# Reading an Antibody Interface, Mutation by Mutation: A GIY-YIG Nuclease Family Protein

Target, a GIY-YIG nuclease family protein from Bradyrhizobium: MPPYHQRDLQRQSEVPGPLVYLISTDNPEFVKIGFTTRLEGRLKSLQTASHVEPTVHLTIPGTVSLERELHRRFEAARYNREWFRLTEEIKTFIAAEGRG

Starting antibody, VH then VL: VH: DVQLQESGPSLVKPSQTLSLTCSVTGDSIRRRHWSWIRKFPGNRLEYMGYVLRSGITVYNPSLKSRISITRDTSKNQYYLDLNSVTTEDTATYYCANLRYFYWGQGTLVTVSA VL: DIVLTQSPATLSVTPGNSVSLSCRASQSVDKYLHWYQQKSHESPRLLIKAASERISGIPSRFSGSGSGTDFTLSINSVETEDFGMYFCQQYYSGPITFGGGTKLEIK

The two are predicted to dock like this:
Amino acid sequence: MPPYHQRDLQRQSEVPGPLVYLISTDNPEFVKIGFTTRLEGRLKSLQTASHVEPTVHLTIPGTVSLERELHRRFEAARYNREWFRLTEEIKTFIAAEGRG
Amino acid sequence: DVQLQESGPSLVKPSQTLSLTCSVTGDSIRRRHWSWIRKFPGNRLEYMGYVLRSGITVYNPSLKSRISITRDTSKNQYYLDLNSVTTEDTATYYCANLRYFYWGQGTLVTVSA
Amino acid sequence: DIVLTQSPATLSVTPGNSVSLSCRASQSVDKYLHWYQQKSHESPRLLIKAASERISGIPSRFSGSGSGTDFTLSINSVETEDFGMYFCQQYYSGPITFGGGTKLEIK
Repeated sequence: MPPYHQRDLQRQSEVPGPLVYLISTDNPEFVKIGFTTRLEGRLKSLQTASHVEPTVHLTIPGTVSLERELHRRFEAARYNREWFRLTEEIKTFIAAEGRG
Repeated sequence: DVQLQESGPSLVKPSQTLSLTCSVTGDSIRRRHWSWIRKFPGNRLEYMGYVLRSGITVYNPSLKSRISITRDTSKNQYYLDLNSVTTEDTATYYCANLRYFYWGQGTLVTVSA
Repeated sequence: DIVLTQSPATLSVTPGNSVSLSCRASQSVDKYLHWYQQKSHESPRLLIKAASERISGIPSRFSGSGSGTDFTLSINSVETEDFGMYFCQQYYSGPITFGGGTKLEIK
């Protein structure tokens, strides 16, 4: 008996939880790569700080380990702290992850 | 139905590279994130790492210098390479997707001289 | 890494009785904790997601509770098919980690 026959009943919708986001605010040339357990609250905070509606490019379920890896991978594009230039490399990553 | 099946050697000598294949049917591996998990004797589970849809990998820091996860989307397979193994790497290895909770059946790999 | 400590390591129970299994985290994981069952020679099976959300198809005798650092899996009226290993798993921070497991066995 195969222990791993994925059945429709075992296939659940995406689990709510922590995620990594890529979001732009007032300057579309830059993207924030950050971590949150509460996307709605984070969006309100970003809108308050920037006075514009944030653009959500991508969210990925994951822990701070994923955020750290993305920061490392895109280091050449880093502008400061958690903000990165929205380079072609990052745009390609966004497109590849958003295809699902 | 999505099915995952591990394959590879059941015996590996110390200092060699442990190499495993996960064959996926019922879904394209390009569409999901895919992981490796192992269970040691004594029932301790360790999350080893995963590959994103983009091909970016995220590894458990305890393994980072030794682990490599790769994939071949044309064969619908992804792979584990664990370098410089010791007897402490003896475990049952699972390929898995923990977002949708797919698990392979597991394959026991013994590291012994 | 977040350490998940499960207790007891072994829990002997007569079918029909109820049990509670404990999982304690070394730091808060909010509600981002899963419970799995693993029977001999099988892969883990998800029972409860996000601390308390029972997976479709899982009998109602299973329930999960807790948040932060202290979590409980409860099984009302244990049945013979319930014997096996139970693991908790956090997905909140750092690498994903698992608890050491509780073996549920017939008394």

Every structure and every effect on binding described here is computed by a prediction model; none has been measured in a laboratory. Residues are numbered sequentially along each chain.

Where does the starting antibody sit? VH leans on two helical stretches of the target. Its second CDR loop carries L52, R53, S54, I56 and V58. The first three meet target E97, I56 reaches R73 and F93, and V58 lies against S65, L66 and E69. From the first VH loop, H33 also hydrogen-bonds to E97. VL covers target loops: Y32 rests on G17, P18 and T37, Y91 on P18, and Y92 on T37, while the backbone of G94 hydrogen-bonds to T63 and S65. This antibody is the first current lead, and each mutant is compared with the lead of its moment.

## 1. VH H33->R

Does VH H33->R help or hurt?

Prediction: it helps, plainly, and R33 enters the current lead. H33, in the first VH loop, hydrogen-bonds to target E97. R33 gives that up; its side chain hydrogen-bonds to the backbone of target P61 and packs against the same residue. Nearby, VH L52 loses its contact with target L66. A likely reason is that arginine's longer side chain can lie along P61 and still offer a polar end.

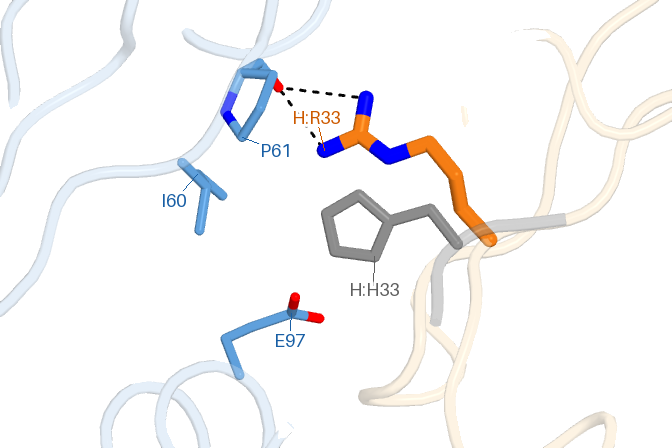
Close-up of VH H33->R beside target I60, P61 and E97, with the old side chain in gray, the new one in orange and the target in blue. Each close-up shows one of several predicted models, with close polar atoms joined by dashes; the text counts only contacts that most of the models share.

## 2. VH R99->N

Does VH R99->N improve complementarity at the interface with the target?

Prediction: no, binding is about unchanged, and the current lead keeps R99. This residue sits in the third VH loop, where its side chain packs on target P61. The shorter N99 only grazes P61 and S13. Perhaps the lead draws little from R99's contact, since trimming it costs so little.

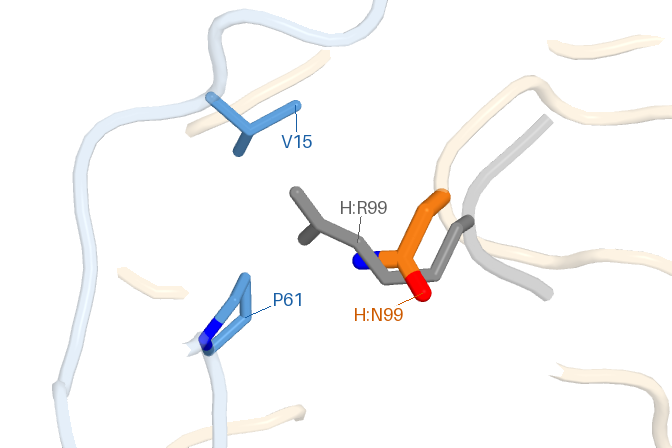
Close-up of VH R99->N with target V15 and P61.

## 3. VH R33->S

Does VH R33->S improve binding to the target?

Prediction: no, it makes binding far worse, so R33 stays. In the current lead, R33 both packs on target P61 and hydrogen-bonds to its backbone. S33 has no lasting contact with the target. New contacts appear elsewhere, VH Y102 on target Q10 and VL I55 on target L9, but they don't rescue the mutant. Serine is probably too short to replace arginine here, and as the only mutation made, it carries the whole loss.

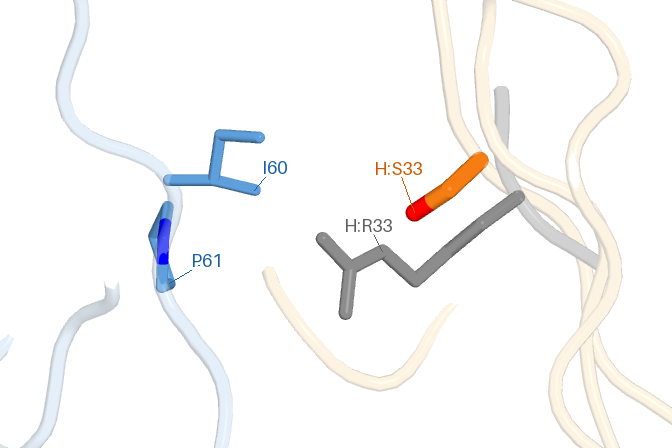
Close-up of VH R33->S with target I60 and P61.

## 4. VL S56->T

Is VL S56->T harmful or helpful?

Prediction: neither, apparently; the current lead stands. S56 lies in the second VL loop, at the fringe of the interface, and merely brushes target Q12. T56 merely brushes target D8 instead. The two side chains are both small and both carry a hydroxyl, which fits a mutation that changes almost nothing.

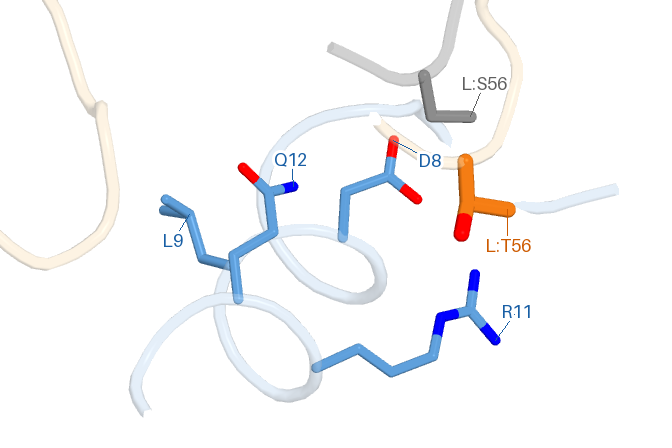
Close-up of VL S56->T with target D8, L9, R11 and Q12.

## 5. VH Y50->R, VL Y32->L and VL G94->A

Do VH Y50->R, VL Y32->L and VL G94->A, made together, help or hurt?

Prediction: they hurt, badly, and none is kept. Before the change, VH Y50 just grazes target L66, VL Y32 packs on G17, P18 and T37, and the backbone of VL G94 hydrogen-bonds to T63 and S65. For the mutant, the model finds no placement it trusts, so there are no new contacts to read. Losing the aromatic ring at VL 32 may contribute, but three mutations share the blame.

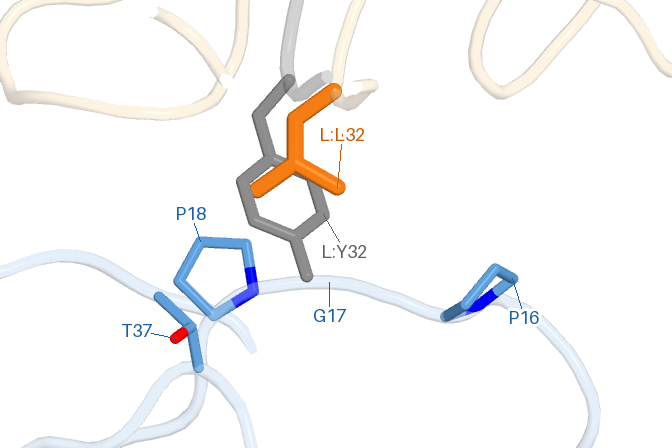
Close-up of VL Y32->L with target P16, G17, P18 and T37.

## 6. VH L52->Y, VL S56->T, VL Y92->F and VL G94->S

Does the set VH L52->Y, VL S56->T, VL Y92->F and VL G94->S improve complementarity at the interface with the target?

Prediction: no, binding worsens by a wide margin, and the current lead is unchanged. L52 packs on target E97, Y92 on T37, and G94 holds T63 and S65 through its backbone. Once again the modelled complex is too uncertain to show what replaces these contacts. VL S56->T is neutral by itself in mutant 4, so suspicion falls on the other three. Tyrosine's bulk at VH 52 is one possible cause, though not an isolated one.

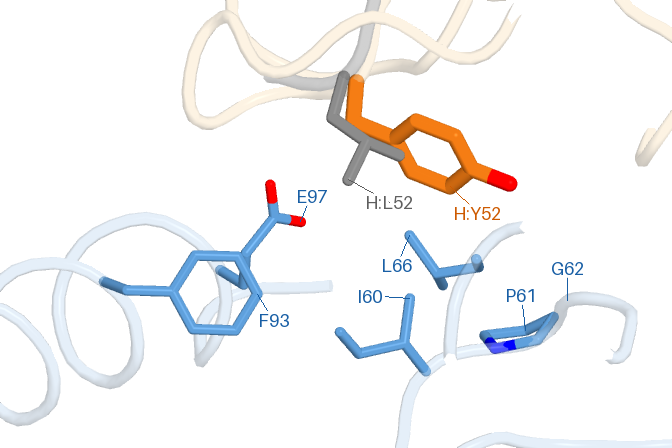
Close-up of VH L52->Y with target I60, P61, G62, L66, F93 and E97.

## 7. VH L52->N, VH L98->M, VL A50->F and VL S56->M

Does the combination of VH L52->N, VH L98->M, VL A50->F and VL S56->M improve binding to the target?

Prediction: no, it makes binding far worse, and the lead stays put. Of the four original residues, only L52 has a firm contact, with target E97; S56 brushes Q12, while L98 and A50 have no steady partner. The model can't place this mutant reliably either. Asparagine takes a greasy side chain away from VH 52, which may matter, but the contacts can't separate it from its companions.

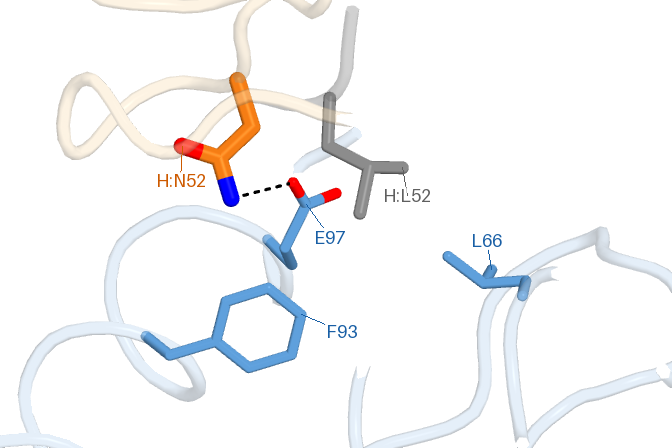
Close-up of VH L52->N with target L66, F93 and E97.

## 8. VH S54->I, VH I56->V, VH V58->L and VL P95->I

Are VH S54->I, VH I56->V, VH V58->L and VL P95->I harmful or helpful as a group?

Prediction: harmful, apparently, and severely so; all four are dropped. S54 packs on target F93 and E97 and hydrogen-bonds to E97 through both backbone and side chain. I56 packs on L70, R73 and F93, V58 on S65, L66 and E69, and VL P95 only skims S65. No dependable pose emerges for the mutant. Isoleucine at 54 has no hydroxyl to offer E97, a plausible part of the loss, but the group hides each share.

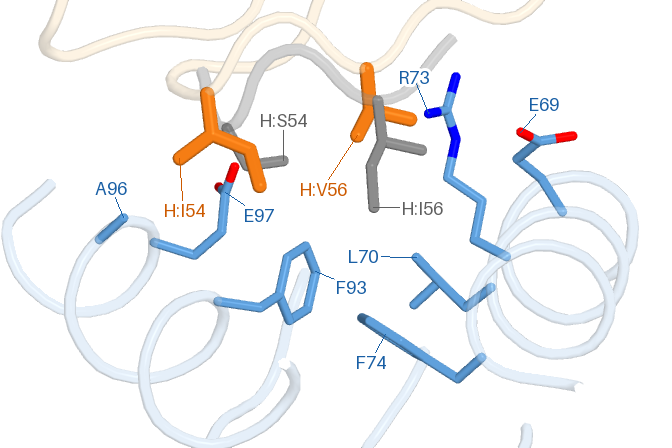
Close-up of VH S54->I and VH I56->V with target E69, L70, R73, F74, F93, A96 and E97.

## 9. VH R53->K, VL Y32->F and VL Y92->L

Do VH R53->K, VL Y32->F and VL Y92->L help or hurt?

Prediction: they help, plainly, and all three join the current lead. R53 surrounds target E97 with packing, backbone and side-chain hydrogen bonds, and a salt bridge. K53 loses the salt bridge, but its side chain now hydrogen-bonds to the backbones of both E97 and R99. VL F32 keeps G17, P18 and T37 and adds P16, while L92 touches its neighbors only lightly. VL A50 gains P16, and G94 loses its bond to S65. The benefit may rest on features the mutations preserve, a basic residue at VH 53 and a ring at VL 32; which mutation supplies the gain is unresolved.

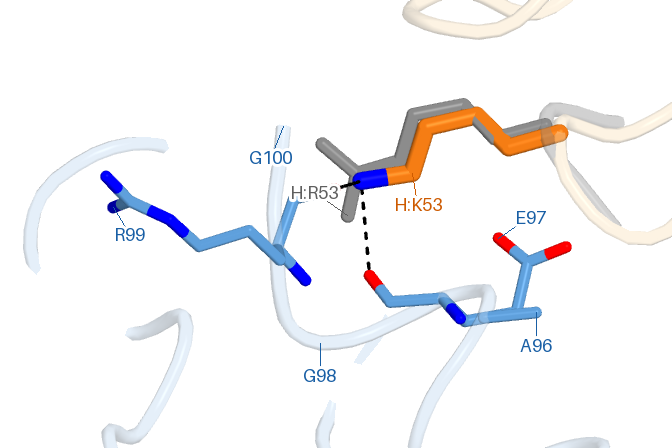
Close-up of VH R53->K with target A96, E97, G98, R99 and G100.

## 10. VH I29->V, VH R32->Q, VH R99->Q and VL D30->Q

Does the set VH I29->V, VH R32->Q, VH R99->Q and VL D30->Q improve complementarity at the interface with the target?

Prediction: yes, binding improves plainly, and all four enter the current lead. VH R32 sits near target R11, positive beside positive; Q32 has no steady contact. VH Q99 only grazes P61, where R99 packed. VL D30 skims target R38, whereas Q30 packs on T37. VH 29 touches nothing before or after. VL K49 gains packing on V15 but loses a hydrogen bond to the backbone of E14, VH F101 leaves V15, and VL F32 leaves P16. Relief of the R32–R11 repulsion could explain some of the gain, but the four mutations can't be ranked.

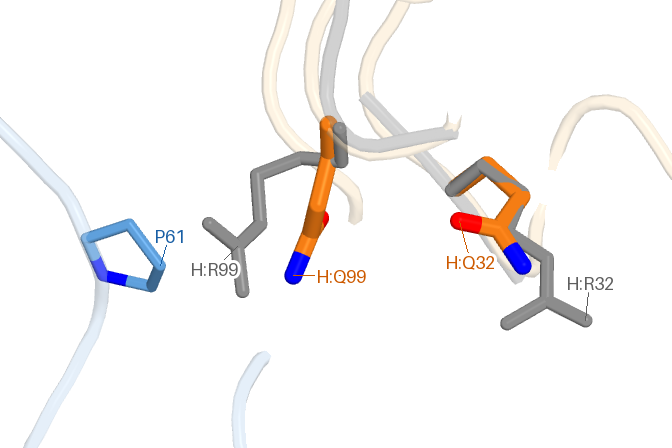
Close-up of VH R99->Q and VH R32->Q near target P61, with the old binder laid onto the new pose.

## 11. VH R31->Y, VH R33->F and VH V58->H

Does the trio VH R31->Y, VH R33->F and VH V58->H improve binding to the target?

Prediction: no, it makes binding far worse, and the lead holds. Y31 gains packing on target R99 and G100, where R31 only grazed G100. F33 packs on I60 and P61 but loses arginine's hydrogen bond to the P61 backbone. H58 keeps S65, now with a hydrogen bond, yet lets go of L66 and E69. The whole pose shifts, bringing VH R30 close to target R99, a like charge, and VH Y100 onto R7. Phenylalanine's inability to replace the polar bond at 33 is one likely factor among three mutations.

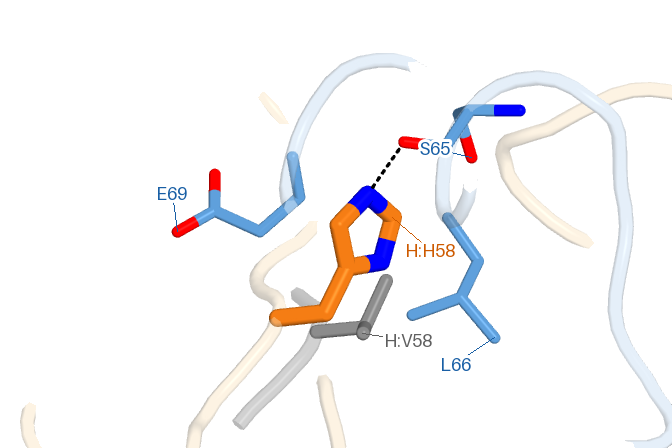
Close-up of VH V58->H with target S65, L66 and E69.

## 12. VH F101->Y, VL F32->I and VL S56->T

Are VH F101->Y, VL F32->I and VL S56->T harmful or helpful?

Prediction: harmful, apparently, by a plain margin, so the lead keeps its residues. VH 101 and VL 56 have no steady target contact in either version. VL F32 packs on G17, P18 and T37; I32 retains only P18. VL Q30 gains a hydrogen bond to T37, while L92 loses P18. Isoleucine lacks the flat aromatic surface of phenylalanine, which probably accounts for much of the loss, although the mutations weren't tested separately.

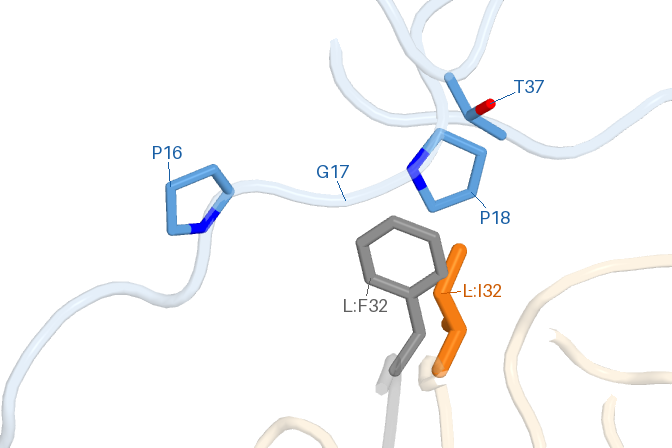
Close-up of VL F32->I with target P16, G17, P18 and T37.

## 13. VH I56->V

Does VH I56->V help or hurt?

Prediction: neither; it ranks about level with the current lead, which keeps I56. Both side chains pack on target R73 and F93, and VH L52 picks up F93 as well. Valine is slightly smaller but just as greasy, so an even result makes sense. It also makes this mutation a less likely culprit in mutant 8.

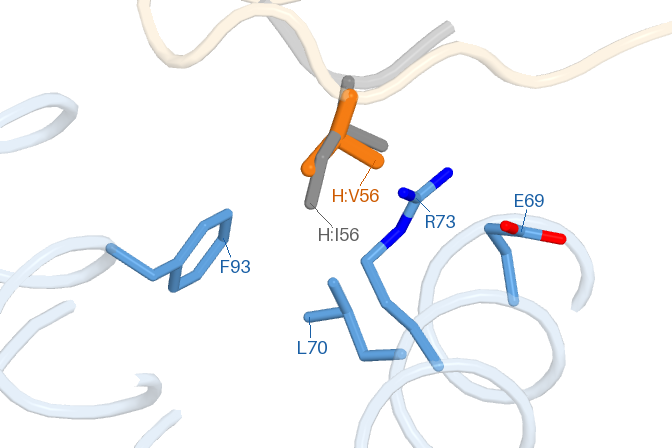
Close-up of VH I56->V with target E69, L70, R73 and F93.

## 14. VH S28->I, VH R33->S and VL I55->M

Does combining VH S28->I, VH R33->S and VL I55->M improve complementarity at the interface with the target?

Prediction: no, binding worsens plainly, and nothing is carried forward. VH 28 and VL 55 have no steady target contact before or after. R33 again loses both its packing on P61 and its hydrogen bond to that backbone, and VL K49 comes off V15. The short serine is the likeliest cause, in keeping with mutant 3, but here it has company.

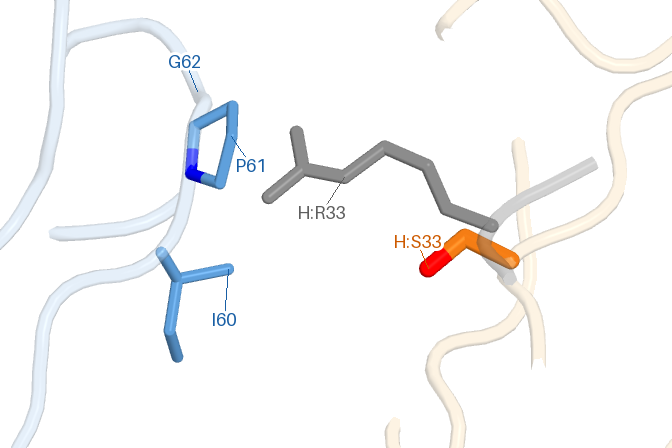
Close-up of VH R33->S with target I60, P61 and G62.

## 15. VL P95->I

Does VL P95->I improve binding to the target?

Prediction: no, it's roughly neutral, and P95 remains. P95, in the third VL loop, only skims target S65; I95 hydrogen-bonds to S65 through its backbone. The pose shifts: VL A50 packs on V15, and VL E53 hydrogen-bonds to S13 and to the backbone of E14, while K49 loses V15. The new contacts outnumber the lost one, and nothing in them explains why binding isn't predicted to improve.

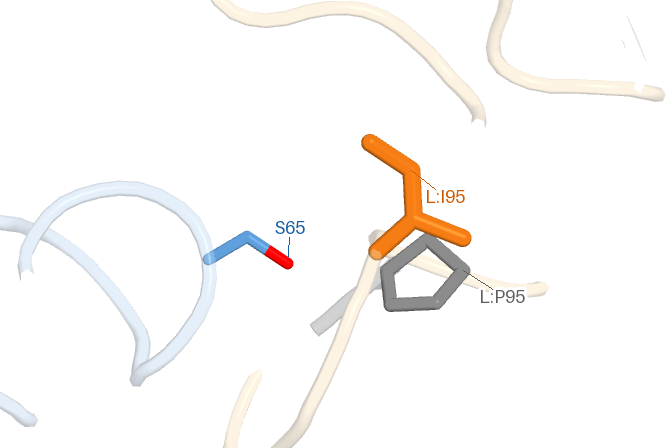
Close-up of VL P95->I with target S65.

## 16. VH R31->I, VH Y102->W, VL K49->L and VL Y91->P

Are VH R31->I, VH Y102->W, VL K49->L and VL Y91->P harmful or helpful?

Prediction: harmful, apparently, and by a large margin; the lead is untouched. I31 loses a faint touch on target G100, and VH 102 contacts nothing steadily in either form. L49 drops K49's packing on V15, and P91 only brushes P18 and T63, where Y91 packed on P18. The pose shifts, VL I55 lands on Y4, and VH K53 loses its packing on E97 and its side-chain bond to that backbone. The weakened hold on E97 may be central, but no single mutation can be blamed.

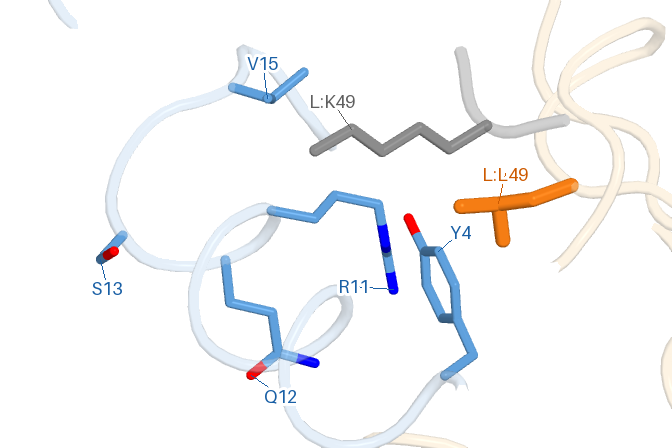
Close-up of VL K49->L with target Y4, R11, Q12, S13 and V15.

## 17. VH R33->G, VH L52->F and VL G94->A

Do VH R33->G, VH L52->F and VL G94->A help or hurt?

Prediction: they hurt, badly, and the lead stays as it is. R33 holds P61, L52 packs on E97, and the backbone of G94 hydrogen-bonds to T63. The model offers no trustworthy pose for the mutant, so the fate of these contacts is unknown. Glycine has no side chain with which to hold P61, a probable contributor, but the other two mutations may weigh in too.

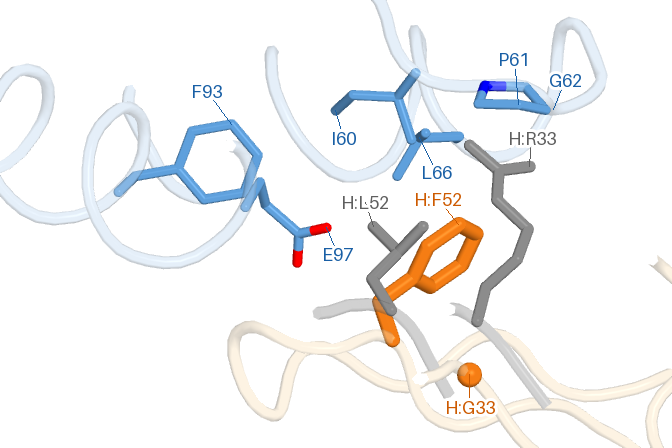
Close-up of VH L52->F and VH R33->G with target I60, P61, G62, L66, F93 and E97.

## 18. VH Y102->R

Does VH Y102->R improve complementarity at the interface with the target?

Prediction: no, binding is about unchanged, and Y102 stays. Y102, in the third VH loop, has no steady target contact. R102 packs on target Q6, but the pose shifts and VL K49 loses V15. One contact gained against one lost is consistent with an even result.

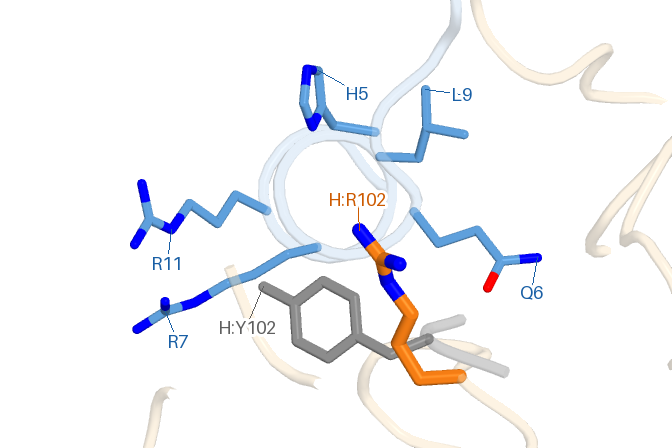
Close-up of VH Y102->R with target H5, Q6, R7, L9 and R11.

## The overall best

The best design is the lead formed in mutant 10. It differs from the start by I29->V, R32->Q, H33->R, R53->K and R99->Q in VH, and by D30->Q, Y32->F and Y92->L in VL. It is predicted to bind far better than the starting antibody, in a pose the model holds with confidence.

Final antibody, VH then VL: VH: DVQLQESGPSLVKPSQTLSLTCSVTGDSVRRQRWSWIRKFPGNRLEYMGYVLKSGITVYNPSLKSRISITRDTSKNQYYLDLNSVTTEDTATYYCANLQYFYWGQGTLVTVSA VL: DIVLTQSPATLSVTPGNSVSLSCRASQSVQKFLHWYQQKSHESPRLLIKAASERISGIPSRFSGSGSGTDFTLSINSVETEDFGMYFCQQYLSGPITFGGGTKLEIK

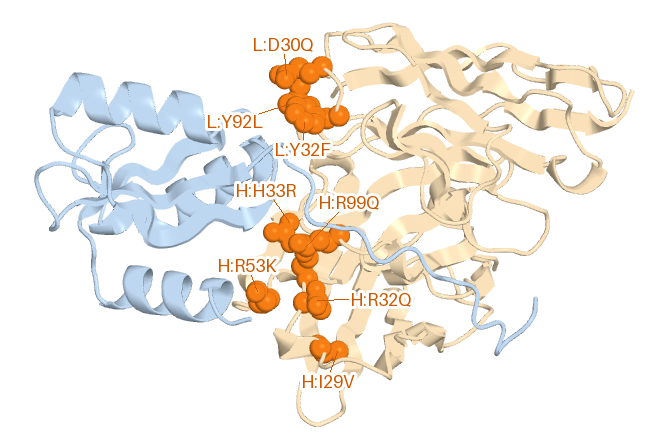
The whole final complex, with the target in pale blue, the binder in pale orange and the side chains that differ from the start as orange spheres.

## What this target wants from a binder

The predictions favor a VH that grips P61 and E97. At VH 33 they favor arginine, long enough to pack on P61 and polar enough to bond to its backbone. Serine alone is costly there, and glycine and phenylalanine appear only in losing groups. At VH 53, a long basic side chain suits the surroundings of E97; arginine and lysine both serve. S54 meets E97 with small, polar chemistry, and its one replacement, isoleucine, fails in company.

Beside them, the predictions favor leucine at VH 52, since tyrosine, asparagine and phenylalanine all sit in failing groups, though never alone. VH 56 wants a compact greasy residue, isoleucine or valine, against R73 and F93. V58 fits S65, L66 and E69, and neither leucine nor histidine has shown itself a good substitute, again only in groups.

On VL, position 32 favors an aromatic ring over G17, P18 and T37; leucine and isoleucine both belong to losing sets. Q30 adds contact with T37, and G94 is best left alone until its changes are tested singly. VH 99, VH 102, VL 56 and VL 95 each tolerate at least one substitution with little predicted effect. What to avoid, on this evidence, is shortening VH 33, and probably also placing positive charge near R11 or giving up the ring at VL 32.